Point mutations in a minibinder against a Mesorhizobium nucleotidyltransferase

The target was a nucleotidyltransferase from Mesorhizobium, possibly a single domain of it.

Target sequence: MTKLPDATDVDVVVEIPPQFEKYADAAMLRLQVLYPACRIARQDGETAVRSSGCLAEDQFRKDVLHFVYREKIYSETLTLRQALVAAVMIR

Starting binder sequence: QSILEKFSGVSSKEAKALFEFVEADYKKEKKRAEKKGDEEEVIIIEIFYKDPLEELKEEIKSIFKLNENQ

A model of the two together, with the target as the first chain:
Amino acid sequence: MTKLPDATDVDVVVEIPPQFEKYADAAMLRLQVLYPACRIARQDGETAVRSSGCLAEDQFRKDVLHFVYREKIYSETLTLRQALVAAVMIR
Amino acid sequence: QSILEKFSGVSSKEAKALFEFVEADYKKEKKRAEKKGDEEEVIIIEIFYKDPLEELKEEIKSIFKLNENQ
Repeated sequence: MTKLPDATDVDVVVEIPPQFEKYADAAMLRLQVLYPACRIARQDGETAVRSSGCLAEDQFRKDVLHFVYREKIYSETLTLRQALVAAVMIR
Repeated sequence: QSILEKFSGVSSKEAKALFEFVEADYKKEKKRAEKKGDEEEVIIIEIFYKDPLEELKEEIKSIFKLNENQ
């Protein structure tokens, strides 16, 4: 795999929409598991996730948004998923 | 029997409400990105809607498998 010579140490910054900011911490935990060699940090006020030099910007942006959307949907569907489990478990 | 047929055939109101909620949320976020004119975000939303939906299907399938052993 060929690294971009001048871009390998550039920080990649992904802006998270404000309505999803509260899911960013959970998303970062998953990102750190997925990319343990990357330094991933959240920036206050910018609602941004930063990665040092490990990934192409497009792939990292996709992964960040994927986990944030996943956490949002998981959190907002919790009551419905609990009702589904209860309904299925009734004989 | 496929998980989709079990899901549809049992006609669980809770499962339908869950899929409708996820679909409504997807449409809302897609419209927000379209209104901004951010075509790349629209494509990203379309791709990543599938992953949460697939995870939900696997969870439901596991629940139905437990119920088969009555």

All structures and binding outcomes described here are computational predictions, and none comes from an experiment.

(1) The first variant carried L18F and F21Y in binder helix 2. In the starting design, which served as the template, L18 lay against target T77, L80 and R81, and F21 against E76, T77 and L80. The pair was predicted to weaken binding and was dropped. The variant could not be placed reliably on the target, so its contacts were unknown. Extra bulk may have crowded this patch, but neither mutation was tried alone.

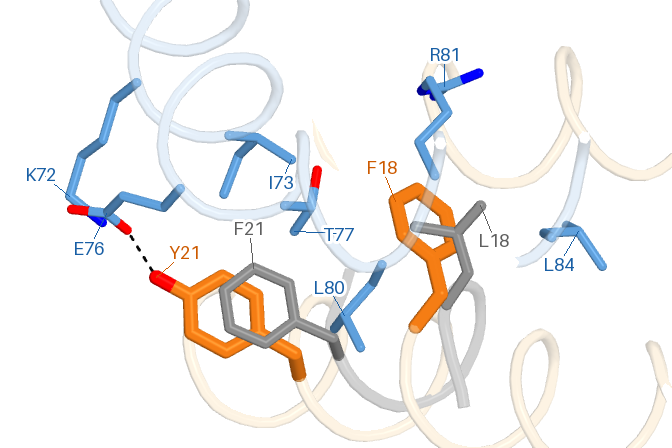
L18F and F21Y near target E76, T77, L80 and R81, with old side chains in gray, new ones in orange and target residues in blue. These views use one predicted model apiece and draw its polar contacts as dashes; some don't hold up in repeat predictions, and the text doesn't count them.

(2) F48A and D51E were made in binder helix 3, where F48 had covered target K62, L65 and H66, and D51 had touched H66. Together they were predicted to strengthen binding, and the variant became the template. A48 sat against target H66 and Y69, E51 hydrogen-bonded to H66, and binder E55 gained a hydrogen bond to target Y74. Removing the ring may have let the helix settle while the longer acid reached the histidine, although the two effects were not separated.

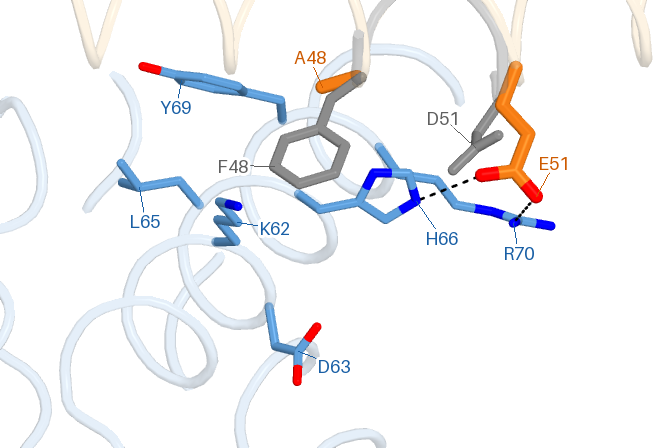
F48A and D51E beside target K62, L65, H66, Y69 and R70.

(3) S11A replaced a serine in binder helix 2 that only grazed target L84, A87 and V88. The mutation was predicted to strengthen binding and was carried forward. A11 rested on target A87, and farther away binder E41 and I44 picked up contacts with target Y69. Alanine favors helices and has no hydroxyl to desolvate, which probably suited this nonpolar patch.

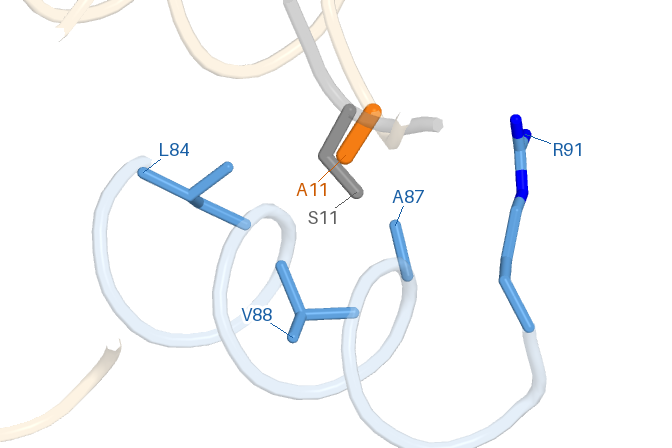
S11A with target L84, A87, V88 and R91.

(4) E14K was combined with I60V. Binder E14 had contacted target A83, L84 and A87, while I60, in helix 3, contacted L84 and V88. Binding was predicted to weaken, so the template stood. K14 kept the same partners, but V60 no longer reached target V88, and binder E29 lost a hydrogen bond to target Q19. Either the charge reversal or the reduced hydrophobic packing could have been responsible.

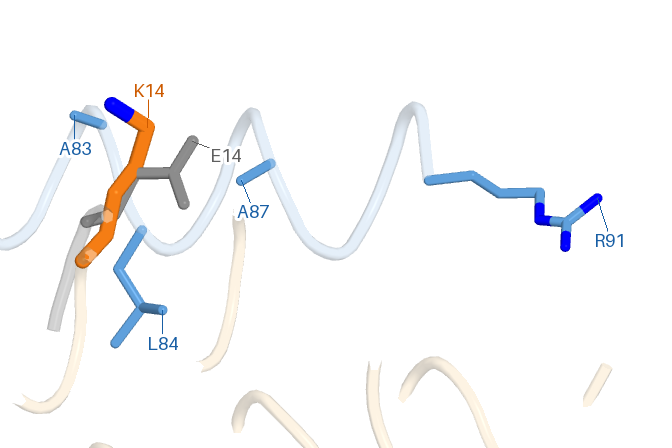
E14K with target A83, L84, A87 and R91.

(5) R32H altered a residue in binder helix 2 that leaned on target P17. It was predicted to weaken binding sharply and was rejected. H32 made no lasting contact with the target, and packing was lost as far away as target A83 and L84. The binder may have shifted as a whole on this template, since the local loss alone hardly explained so large an effect.

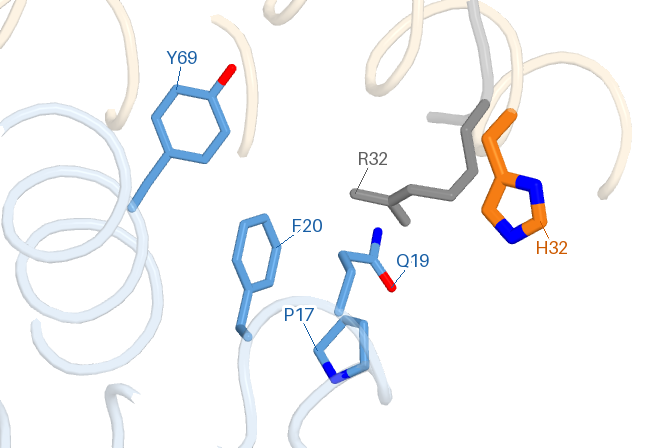
R32H near target P17, Q19, F20 and Y69.

(6) I44A shortened a side chain in binder helix 3 that spanned target K62, L65, H66 and Y69. The variant was predicted to weaken binding and was not kept. A44 touched only target L65, and binder E29 and R32 lost their contacts with target P17, Q19 and F20. In this template, the isoleucine apparently filled space that alanine left open.

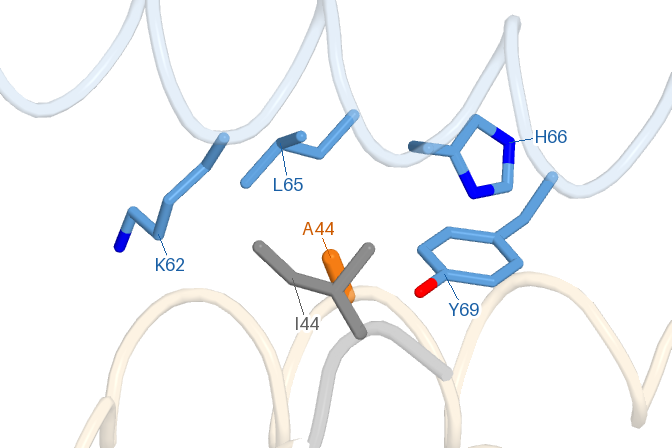
I44A facing target K62, L65, H66 and Y69.

(7) A15L and L56I were introduced together. Binder A15, in helix 2, had touched target L84, and L56, in helix 3, had touched R81 and L84. Predicted binding was essentially unchanged, and the template was retained. L15 still met only target L84, while I56 kept only R81. The added bulk at position 15 found no new partner, and small opposing effects may have cancelled.

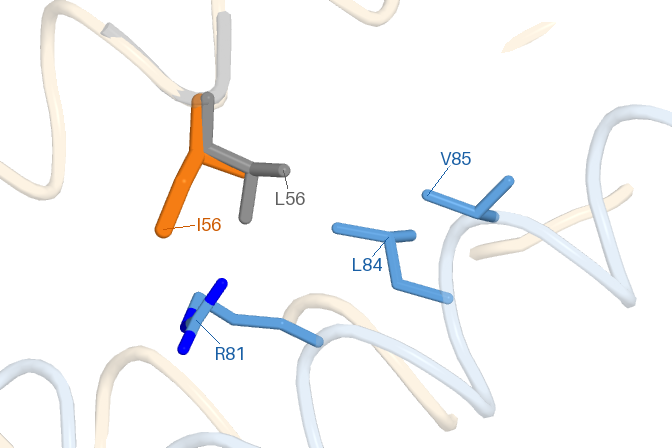
L56I with target R81, L84 and V85.

(8) A11D changed the binder alanine that rested on target A87. This was predicted to weaken binding, and A11 stayed. D11 had no stable target contact, and binder V10 and E14 came away from target R91 and A83, respectively. A carboxylate is costly to bury against nonpolar residues, which would fit the earlier preference for alanine over serine.

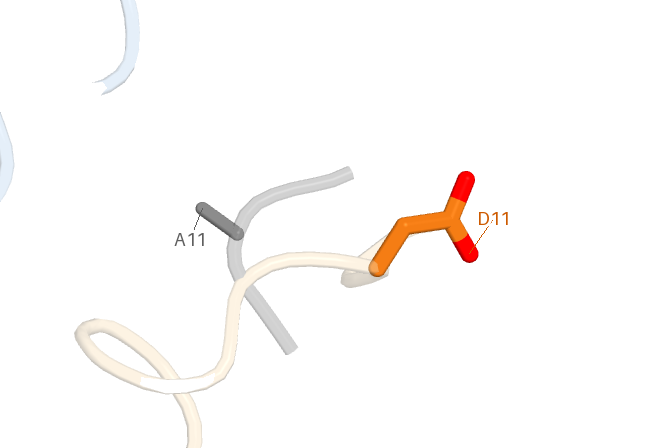
A11D, with the old binder laid onto the new pose and no target residue close enough to be drawn.

(9) A48N put an amide in place of the binder alanine lying against target Y69. The prediction was that it would weaken binding, and it was discarded. N48 touched target H66 and Y69 and hydrogen-bonded to H66, but binder E29, R32 and E41 lost contacts with target Q19, P17 and Y69, respectively. The new bond evidently did not compensate, perhaps because this site favored a small side chain.

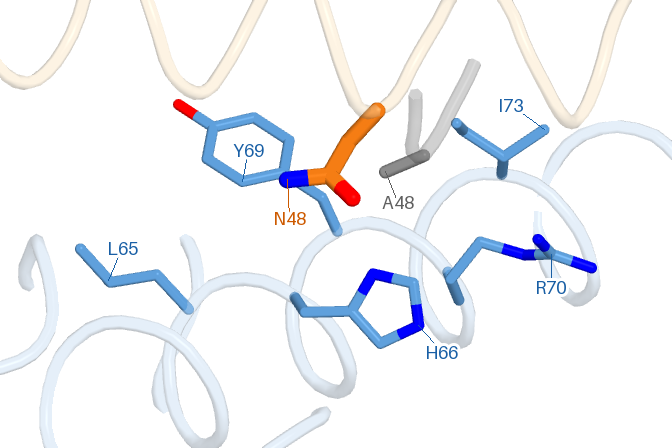
A48N among target L65, H66, Y69, R70 and I73.

(10) I44F was paired with I60V. Binder I44 had packed against target K62, L65, H66 and Y69, and I60 against L84 and V88. These mutations were predicted to weaken binding greatly, leaving the template in place. F44 contacted target R61, K62 and L65 but not H66 or Y69, V60 again fell short of V88, and binder D38 lost its salt bridge to target R61. The ring may have fitted poorly, although its share of the loss was not isolated.

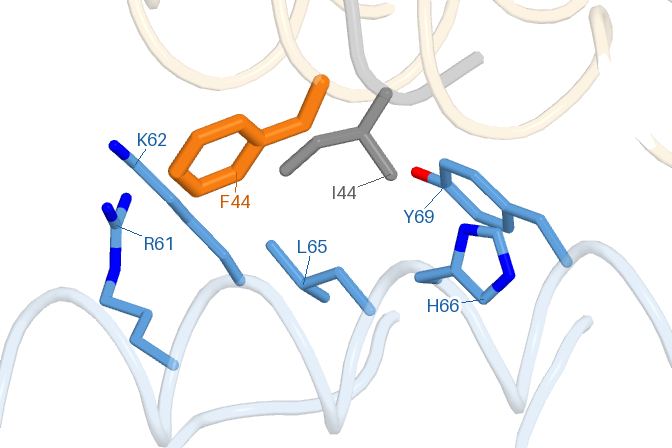
I44F with target R61, K62, L65, H66 and Y69.

(11) F21L and L56W changed one residue in each contacting helix of the binder. F21 had lain on target E76, T77 and L80, and L56 on R81 and L84. The pair made little predicted difference to binding and was not adopted. L21 retained only target L80, whereas W56 reached Y74, T77 and R81. Surface gained by the tryptophan may have offset that given up by the phenylalanine.

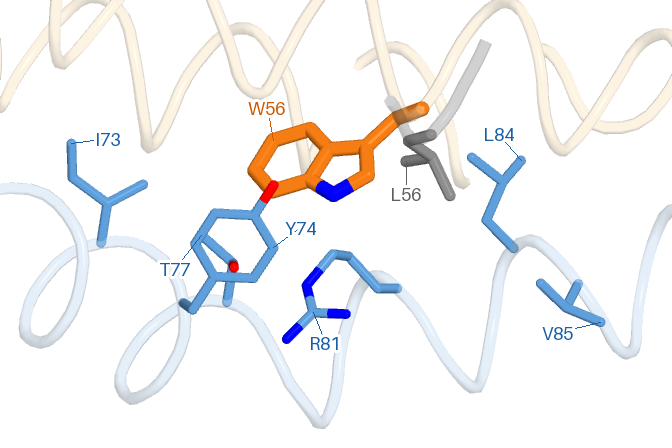
L56W near target Y74, T77, R81 and L84.

(12) P52Y replaced a proline within binder helix 3 that contacted target I73 and Y74. It was predicted to strengthen binding, giving a new template. Y52 packed against target R70, I73 and Y74 and hydrogen-bonded to T77. Binder F21, V22 and D25 also closed onto target I73, although R32 left target P17. The ring and hydroxyl probably suited this partly polar surface, and removing proline may have steadied the helix.

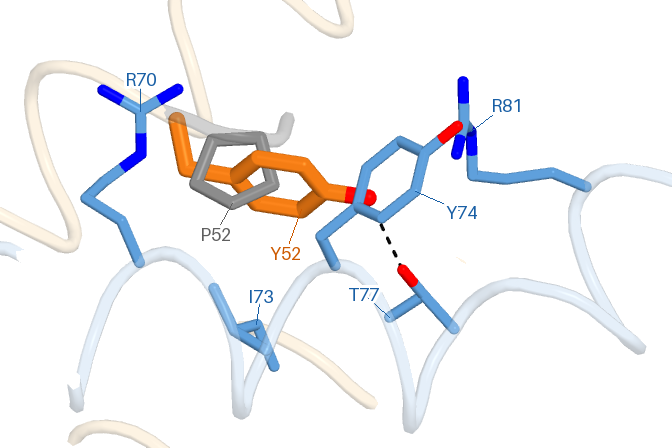
P52Y with target R70, I73, Y74, T77 and R81.

(13) F7M was combined with I44A. F7, in binder helix 1, had no persistent target contact, and I44 now touched target K62, L65 and H66. Jointly the mutations were predicted to strengthen binding, and both entered the template. M7 stayed clear of the target, while A44 held all three contacts. Binder D25 and the backbone of Y26 gained hydrogen bonds to target Y69, and binder E29 regained one to target Q19. The contrast with variant 6 suggested that Y52, M7 or both had changed how the helices sat, allowing alanine to fit.

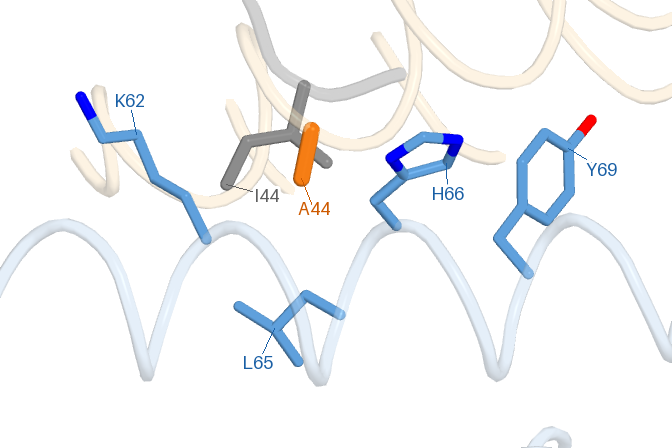
I44A beside target K62, L65, H66 and Y69.

(14) E14A trimmed the binder glutamate lying along target A83, L84 and A87. Binding was predicted to stay about the same, so E14 remained. A14 touched only target L84, but binder V10 and A11 gained contacts with target A87, and A11 also with V88. These neighbors may have made up the difference, and the acid appeared dispensable.

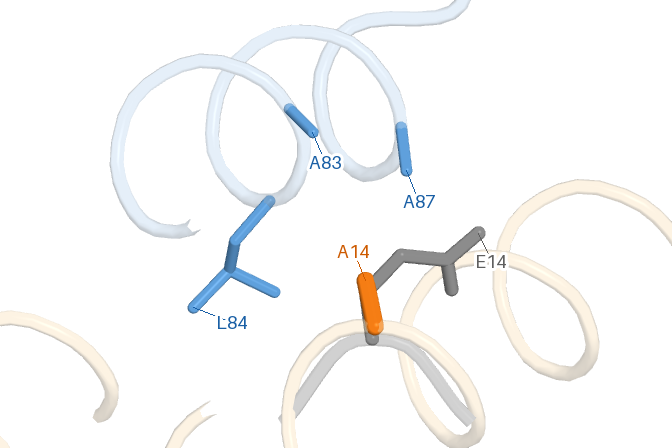
E14A with target A83, L84 and A87.

(15) A44S and I47F were made in binder helix 3, where A44 met target K62, L65 and H66, and I47 met H66. The combination was predicted to weaken binding and was set aside. S44 kept only target L65, F47 still touched H66, and the three hydrogen bonds gained in variant 13 disappeared, though binder R32 and E41 formed others to target Y69. Either the hydroxyl or the larger ring could have disturbed the close fit.

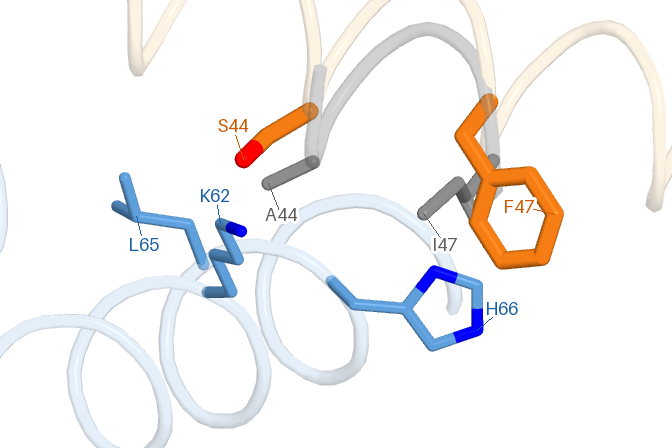
A44S and I47F facing target K62, L65 and H66.

(16) R32N shortened and neutralized the binder arginine, which in this template rested on target Q19. No appreciable change in binding was predicted, and the template was kept. N32 only brushed Q19, suggesting that this edge contact contributed little here.

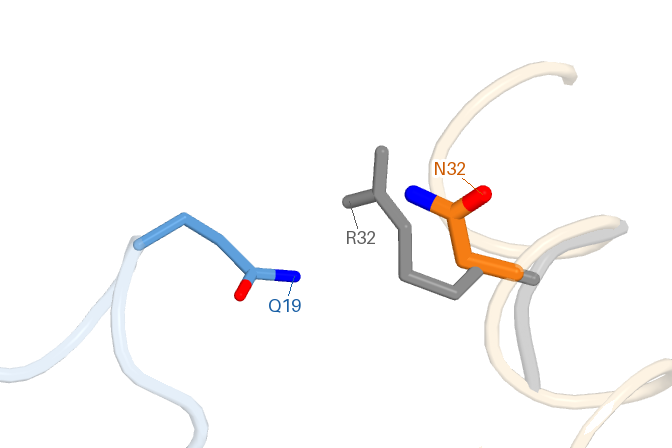
R32N next to target Q19.

(17) R32K preserved the positive charge of the same binder residue, again starting from its contact with target Q19. Predicted binding remained level, and the mutation was not taken up. K32 likewise made only glancing contact with Q19. Neither charge nor length seemed important here, so the effect of R32H may have been specific to histidine or to the earlier template.

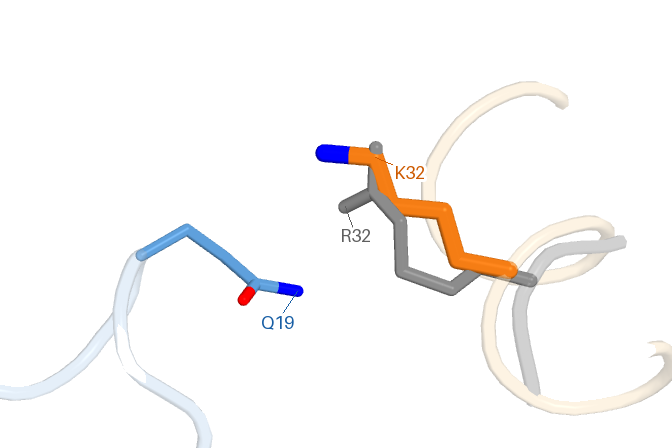
R32K next to target Q19.

(18) E41K and Y52L were introduced into binder helix 3. E41 had touched target L65, while Y52 packed against R70, I73 and Y74 and now hydrogen-bonded to both T77 and R81. The variant was predicted to weaken binding substantially and was rejected. K41 touched target P17 and L65, whereas L52 kept only R70 and I73 and lost both hydrogen bonds. Binder E40 and I43 also left target K62. Losing the tyrosine was a plausible cause, but a lysine near target R61 and K62 may also have contributed.

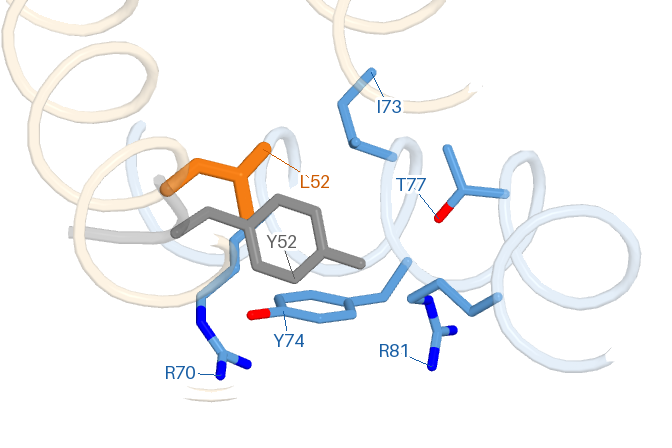
Y52L with target R70, I73, Y74, T77 and R81.

The best design overall was variant 13, which carried F7M, S11A, I44A, F48A, D51E and P52Y. It was predicted to bind far more strongly than the starting design, and its interface was modelled with confidence.

Final binder sequence: QSILEKMSGVASKEAKALFEFVEADYKKEKKRAEKKGDEEEVIAIEIAYKEYLEELKEEIKSIFKLNENQ

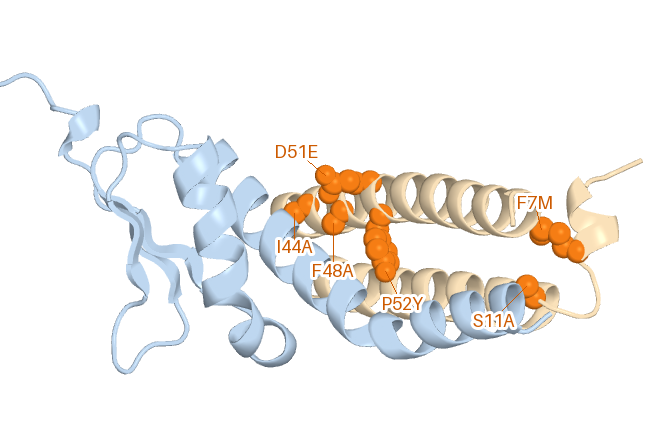
The final complex, with the target in pale blue, the binder in pale orange and side chains that differ from the start as orange spheres.

The predictions favored two binder helices lying along the helical surface that runs from target R61 to V88. At the center, binder L18, F21 and V22 supplied hydrophobic packing across target I73, T77, L80 and R81. Tyrosine at binder position 52, combining a ring with a hydrogen-bonding hydroxyl, gave a predicted gain on its own. So did alanine at position 11, near the nonpolar patch of target L84, A87 and V88, which binder I60, I63 and F64 helped cover.

Around target K62, L65, H66 and Y69, the predictions favored alanine at binder positions 44 and 48, although each was adopted alongside another mutation and A44 succeeded only with Y52 and M7 present. Acidic binder residues met the target's basic ones: D38 and E40 paired with R61, E51 and E55 with R70, and D25 and E29 with K72. Binder positions 14, 15 and 56, and position 32 in the last template, tolerated some change without predicted gain.

The predictions argued against aspartate at binder position 11, histidine at 32 and asparagine at 48. They also disfavored, though only as pairs, larger side chains at 18 and 21, serine at 44 with phenylalanine at 47, lysine at 41 with leucine at 52, and both combinations that shortened I60 to valine.